The target is a WGR domain-containing protein from Methylothermaceae, and the sequence used here may be a single domain of it. The binding site spans several beta strands and their neighboring loops, offering a mix of aromatic, aliphatic and charged side chains.

Target sequence: MDTDAWVKLRWEKESRYYEAHLHQDLWGEWIVTRVWGRRGGRLGRVLHVPCPSRADGMKLLRQIDRTRQRHGYRCVRIDGPYSVNSG

The binder is a helical miniprotein of 78 residues. Starting sequence: MLTKEEKEMLEEALKIAKEVGLSPEETKKLKDVMLLVAKVIKDPEERKKQVENAYNYLKRAKEFDFPINFDQEGLERR

The predicted pose of the binder on its target:
Amino acid sequence: MDTDAWVKLRWEKESRYYEAHLHQDLWGEWIVTRVWGRRGGRLGRVLHVPCPSRADGMKLLRQIDRTRQRHGYRCVRIDGPYSVNSG
Amino acid sequence: MLTKEEKEMLEEALKIAKEVGLSPEETKKLKDVMLLVAKVIKDPEERKKQVENAYNYLKRAKEFDFPINFDQEGLERR
Repeated sequence: MDTDAWVKLRWEKESRYYEAHLHQDLWGEWIVTRVWGRRGGRLGRVLHVPCPSRADGMKLLRQIDRTRQRHGYRCVRIDGPYSVNSG
Repeated sequence: MLTKEEKEMLEEALKIAKEVGLSPEETKKLKDVMLLVAKVIKDPEERKKQVENAYNYLKRAKEFDFPINFDQEGLERR
């Protein structure tokens, strides 16, 4: 398990937040965990998306990033080695 | 009766729970996972790897406040 390769992104828009975590589960399998809700509130909704590989997870993370920006979210935090450019 | 392997995996679960600071509910779920590992994974070296995976995942999840996923799908594919 290579935790140095794990990535966390957080976006915020007004009273709302969205987070995406590219990491490995208990079994070492790559997943993207999506969390969203209202800032400062209770834990929001959570969805775990299994990924065949880290590369596939990163593609999903980039897609989420583009969608969040298109909807007016601003990225407020990046933890770990995030790449917006596959090339 | 617990097998030797099951006893060892439960001991590892309790060690992780103490070191990471798991809640009682999280600890119970980790114990359930470790008992399943003992039942399904026969290779001792693969069991060690799963203990390391669990420790690293849970430690990072608590450190960065990630939601913890205890689902068994990854094990069921094995």

All structures and binding effects described here are predicted by computer, and none is measured in the laboratory.

At the outset, binder helices 2, 3 and 4 gather around the target's L26 and W27 loop. Helix 3 also reaches target W6, and the binder loop that follows it crosses the strands at H21, H23, V46 and H48. Each step mutates the best design so far, called the incumbent, and is compared with it. Mutations always name binder residues.

Step 1 combines Q50M, F64H and F66L. In helix 3, Q50 rests on target W27 and F64 grazes K8 and D79, while loop residue F66 lies against H21 and H23. The variant is predicted to bind far better and becomes the incumbent. M50 stays on W27, H64 settles against W6, K8 and H21, and L66 meets W6, H21 and T33. Binder N53 also gains hydrogen bonds to the backbone of target D25 and L26. Replacing the phenylalanines with smaller residues may let the binder sit closer, though the credit cannot be divided among the mutations.

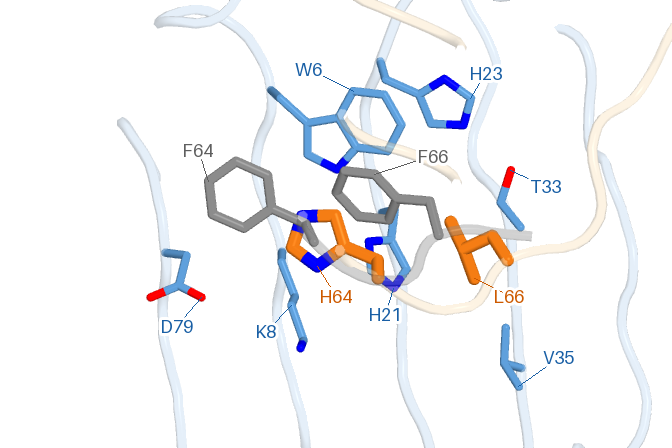
F66L and F64H near target W6, K8, H21 and H23, with old side chains in gray, new ones in orange and target residues in blue. Dashes in these pictures mark polar contacts in a single prediction; the text counts only contacts that most of the models share.

Step 2 tries R60N, P67Y and Q72M. R60 lies on target W6 and hydrogen-bonds to the T3 backbone, P67 touches L43 and V46, and Q72 touches W27. Predicted affinity decreases sharply, and the incumbent stays. The model finds no reliable binding arrangement, so the new contacts are unknown. Losing the rigid proline or the long arginine could be responsible.

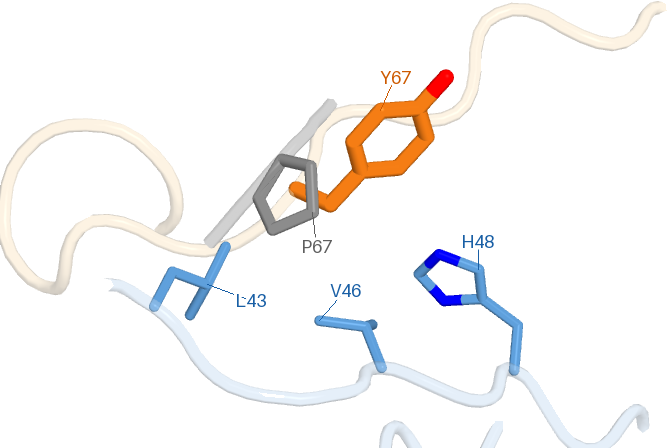
P67Y, overlaid on the earlier pose, beside target L43, V46 and H48.

Step 3 makes F70I, G74S and L75E. F70 contacts target L26; in helix 4, G74 brushes W27 and E29, and L75 leans on W27. The set is computed to be strongly unfavorable and is dropped. I70 keeps L26 and S74 reaches W27, but E75 scarcely meets that ring, and binder D71 loses its backbone hydrogen bond to it. A charged glutamate is probably a poor substitute for leucine against tryptophan.

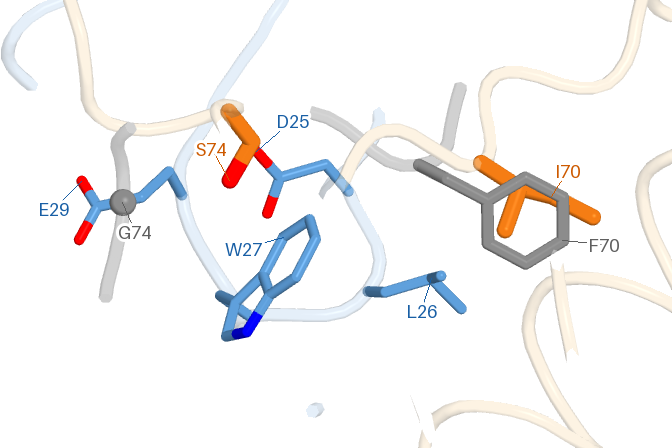
F70I and G74S near target D25, L26, W27 and E29.

Step 4 pairs N56L, at a residue that only skims target D2, with F70I, again at the L26 contact. Predicted affinity is essentially unchanged, so the incumbent remains. L56 finds no stable partner, and I70 only grazes L26. Isoleucine seems tolerable here, which shifts suspicion for step 3 toward G74S and L75E.

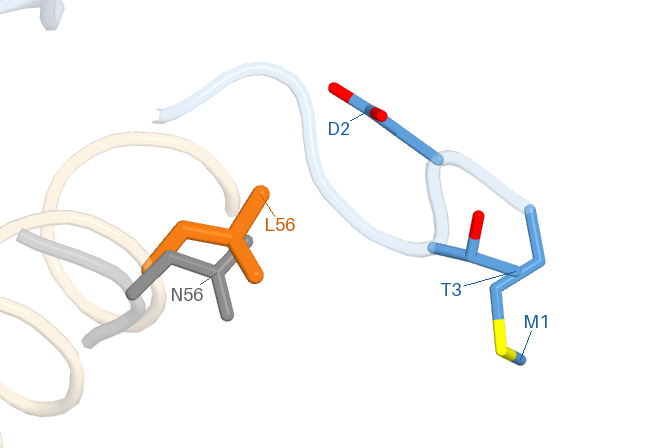
N56L beside target M1, D2 and T3.

Step 5 introduces V33A and H64A. V33, in helix 2, touches target L26 and W27, while H64 sits against W6, K8 and H21. This design is predicted to bind much worse and is discarded. No dependable complex emerges. Both mutations remove interface surface, and this step alone cannot separate their effects.

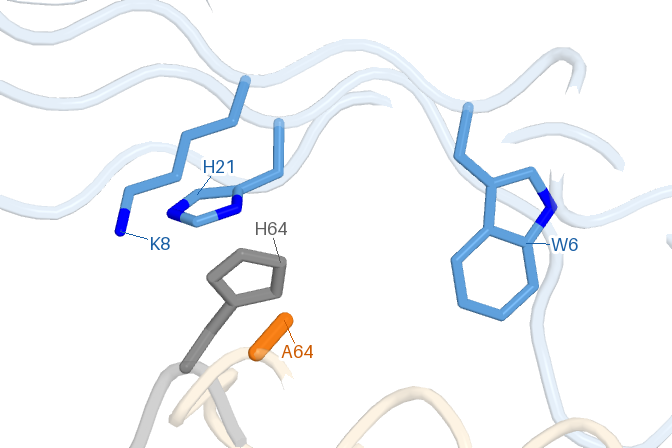
H64A with target W6, K8 and H21.

Step 6 changes the same positions through V33E and H64L, adding R77K at a residue without a lasting target contact. Predicted affinity falls steeply, and the variant is set aside. Its placement is again uncertain. Glutamate would bring charge to a hydrophobic patch, and leucine lacks histidine's flat, polar ring; either could matter.

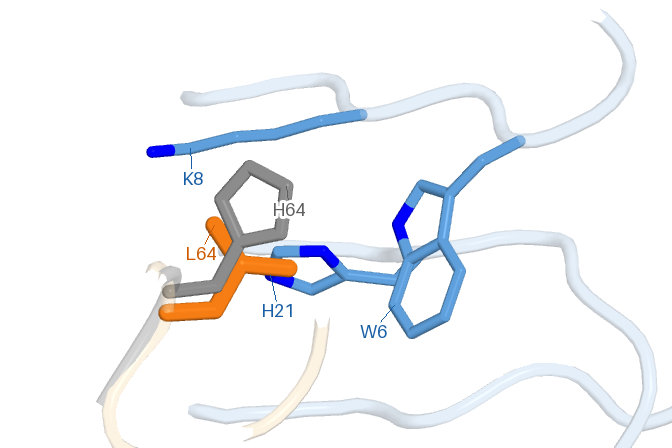
H64L, superimposed on the earlier pose, near target W6, K8 and H21.

Step 7 brings together H64T, P67I and L75A, altering the contacts with the target's W6, K8 and H21 patch, its L43 and V46 pair, and W27, respectively. The combination is computed to be highly unfavorable, leaving the incumbent in place. It yields no trustworthy pose, perhaps because separate parts of the interface are disturbed at once.

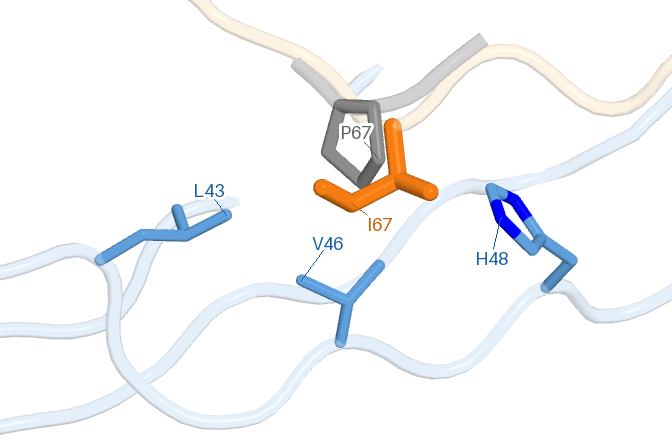
P67I, placed on the earlier pose, with target L43, V46 and H48.

Step 8 tests R60M and Q72P. R60 contacts target W6 and the T3 backbone, and Q72 borders W27. The variant is predicted to bind about as well as the incumbent and is not adopted. M60 lies against T3 and W6 without the hydrogen bond, and P72 still touches W27. Binder L36 gains contact with W27, while D71 loses its bond there. Methionine may adequately mimic the hydrocarbon stretch of arginine.

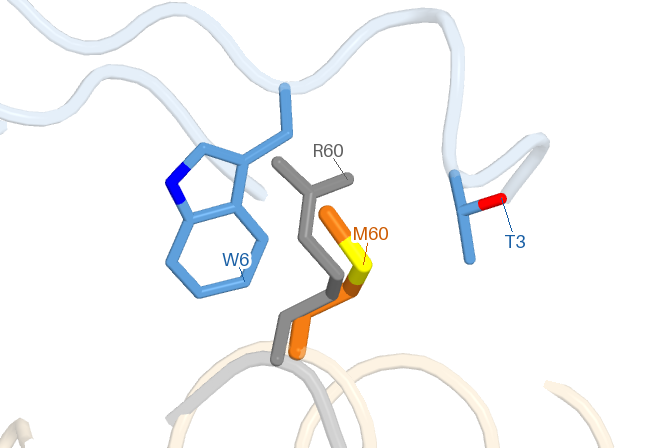
R60M next to target T3 and W6.

Step 9 joins V33A to Q72P, changing the valine on target L26 and W27 and the glutamine on W27. Predicted affinity increases, and this design becomes the incumbent. A33 retains W27 but releases L26, and P72 only brushes W27. These lighter contacts do not explain the gain, although proline may stiffen the binder loop. Since V33A is acceptable here, H64A is the likelier culprit in step 5.

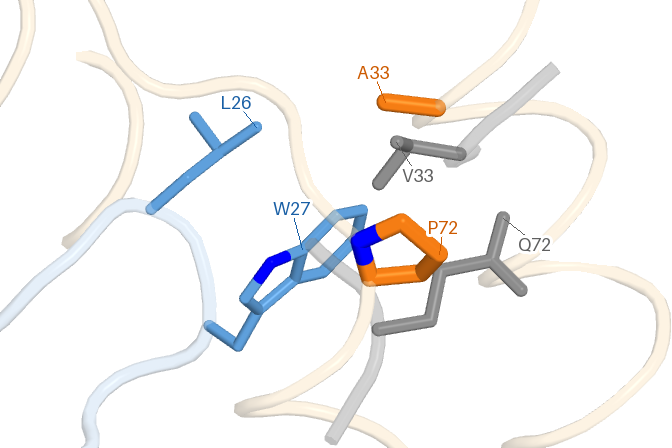
V33A and Q72P around target L26 and W27.

Step 10 applies V37I, H64T and L66S. V37 rests against target W27, H64 against W6, K8 and H21, and L66 against W6 and H21. The result is predicted to bind far worse and is rejected. The binder cannot be placed with confidence. Short polar residues at 64 and 66 would plausibly leave W6 and H21 poorly covered.

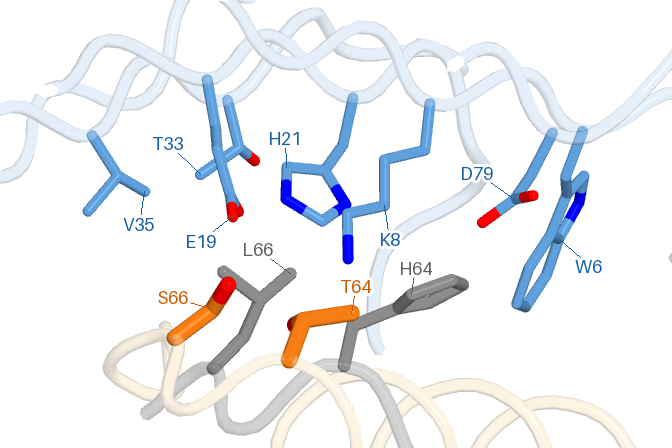
H64T and L66S near target W6, K8, H21 and T33.

Step 11 installs V37W, F70Y and G74Y. V37 touches target W27, F70 touches L26, and G74 skims D25, W27 and E29. A large decrease in predicted affinity leaves the incumbent standing. W37 contacts L26 and W27, Y70 keeps L26, and Y74 reaches H48, but binder D71 and R78 both lose their hydrogen bonds to W27. The added bulk may displace the binder around that loop.

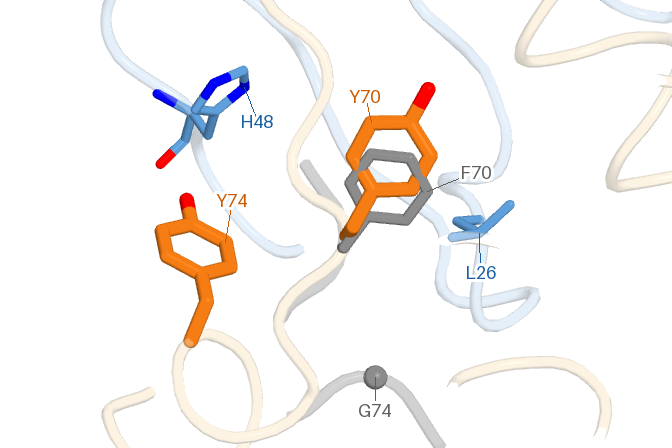
G74Y and F70Y with target L26 and H48, the old binder overlaid on the new pose.

Step 12 combines V37A, at the W27 contact, with E73P, at a helix 4 residue that has no regular target partner. The pair is computed to be very unfavorable and is not kept. A37 still touches target W27, and P73 meets W27 and E29. However, binder F70 leaves L26, L75 leaves W27, and R78 loses its bond to the W27 backbone. Proline may reposition helix 4, trading established contacts for poorer ones.

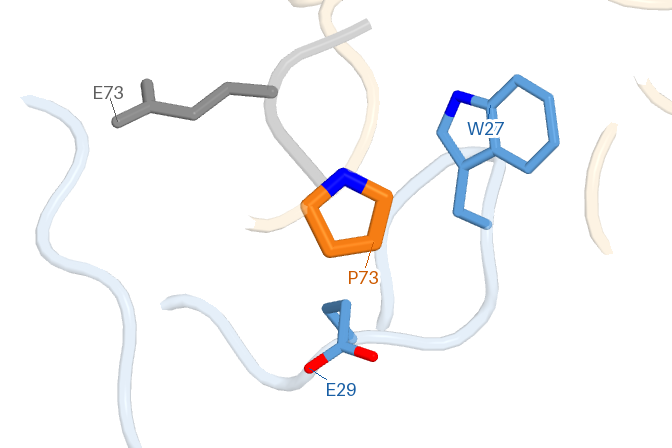
E73P beside target W27 and E29.

Step 13 makes A61S and D71S. A61 lightly touches target W6, and D71 bonds to W27 through its backbone. Predicted affinity drops greatly, so the incumbent holds. Both serines preserve those interactions, and only the contact between binder Y57 and W6 disappears. So small a change hardly explains the result; the original residues may support the binder's own shape.

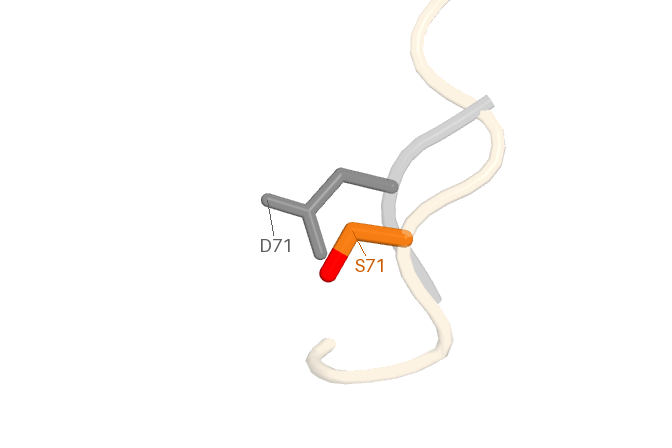
D71S, with no target residue near enough to be drawn.

Step 14 introduces M50K and N69D, where M50 lies on target W27 and N69 on H48. The variant is predicted to bind much worse and is abandoned. K50 hydrogen-bonds to the W27 backbone, D69 stays on H48, and binder H64 gains a hydrogen bond to K8. Yet binder Y57, H64 and L66 all lose W6. The new polar bonds apparently cannot repay the lost packing.

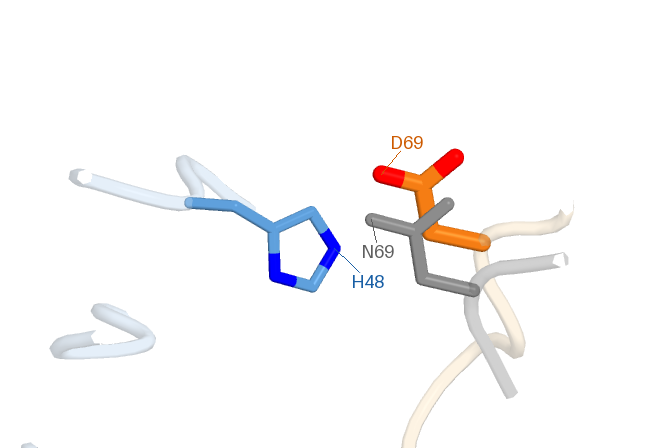
N69D next to target H48.

Step 15 tries L36Y, H64Q and L66I. L36 has no persistent target contact, H64 covers W6, K8 and H21, and L66 shares W6 and H21. These mutations are computed to be strongly unfavorable and are left behind. Y36 finds no partner, Q64 makes only a backbone hydrogen bond with K8, and I66 shifts to H21 and H23. Binder N53 and R78 lose their bonds to the D25 and W27 backbone, respectively. Withdrawal from W6 is again a plausible cause.

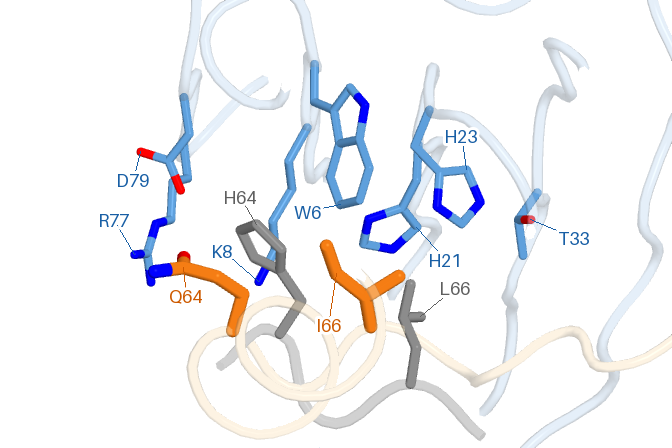
H64Q and L66I among target W6, K8, H21, H23 and T33.

Step 16 consists of A33V, L66Y and P72M. A33 touches target W27, P72 grazes it, and L66 contacts W6 and H21. Predicted affinity decreases markedly, and the incumbent is retained. V33 regains L26, M72 lies on W27, and Y66 spreads over H21, H23, T33, V35 and H48, hydrogen-bonding to H23. Binder R77 also forms a salt bridge with E29. But positions 64 and 66 leave W6, and N53 loses its backbone partners, suggesting that the larger ring shifts the binder off more valuable contacts.

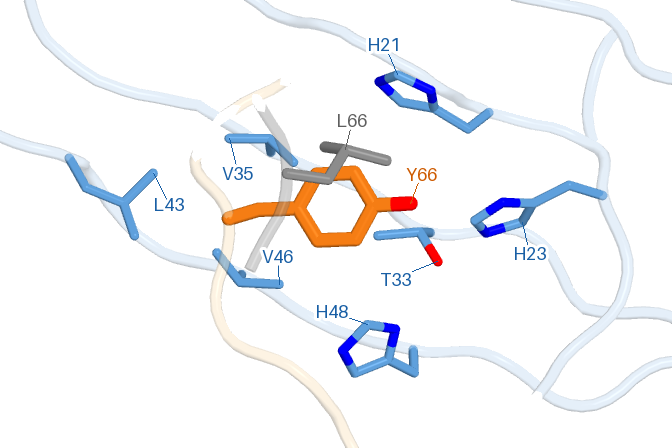
L66Y with target H21, H23, T33, V35 and H48.

Step 17 makes R60E, P72V and G74H. R60 rests on target W6, P72 brushes W27, and G74 skims D25, W27 and E29. The design is predicted to bind far worse and goes no further. E60 keeps W6, V72 touches W27, and H74 meets W27 and E29, while binder R78 loses its bond to the W27 backbone. A side chain at 74 may crowd this loop, though the charge reversal at 60 could also contribute.

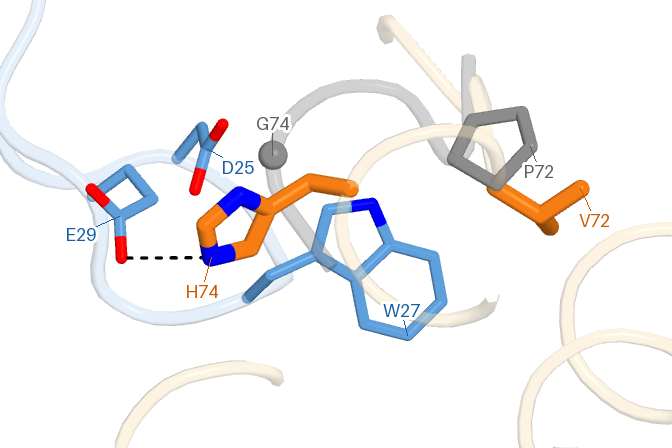
G74H and P72V near target D25, W27 and E29.

Step 18 pairs N53F with F70L. N53 hydrogen-bonds to the backbone of target D25 and L26, and F70 lies against L26. The pair is computed to be highly unfavorable and is rejected. No credible pose results. Phenylalanine cannot make asparagine's side-chain hydrogen bonds, and the earlier tolerance of isoleucine at 70 makes N53F the stronger suspect.

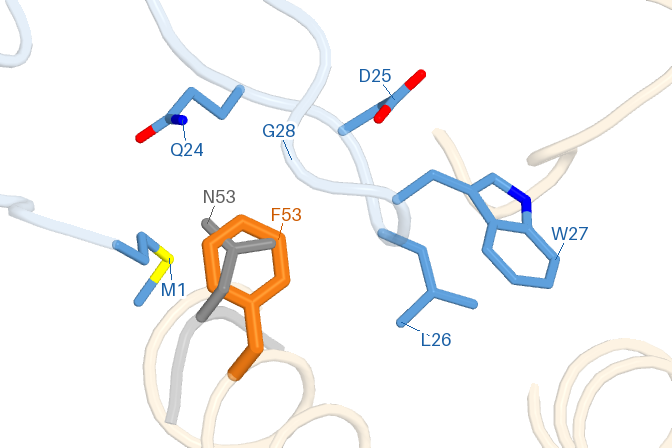
N53F beside target Q24, D25, L26 and W27.

The best design overall comes from step 9 and carries V33A, Q50M, F64H, F66L and Q72P. It is predicted to bind far better than the starting design, with a confidently modelled interface.

Final sequence: MLTKEEKEMLEEALKIAKEVGLSPEETKKLKDAMLLVAKVIKDPEERKKMVENAYNYLKRAKEHDLPINFDPEGLERR

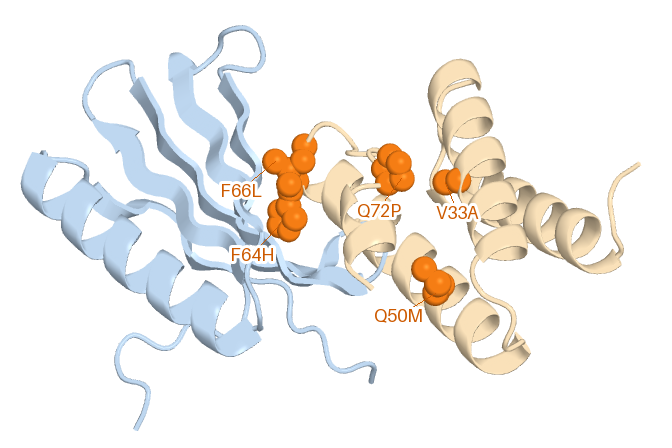
The final complex, with the target in pale blue, the binder in pale orange and side chains that differ from the start as orange spheres.

The predictions favor a binder that surrounds the target's L26 and W27 with nonpolar side chains while satisfying the loop's backbone. Binder A33, V37, M50 and L75 cover W27, and Y57, L58 and F70 cover L26. A small polar residue, N53, bonds to the D25 and L26 backbone, while D71 and R78 bond to W27, with R78 also forming a salt bridge to E29.

At target W6 and H21, the favored pair is histidine at 64 and leucine at 66, supported on W6 by Y57 and a long side chain at 60. Between these regions, binder P67 rests on L43 and V46, and N69 on H48. Positions 56 and 70 appear to allow some hydrophobic variation.

Because mutations come in groups, the cautions are inferences. The predictions argue against replacing H64 or L66, adding a side chain at G74, introducing charge at 33, 50 or 75, and placing a bulky ring at 37 or 53. They favor keeping W6 covered and the loop's hydrogen bonds intact over gaining extra contacts elsewhere.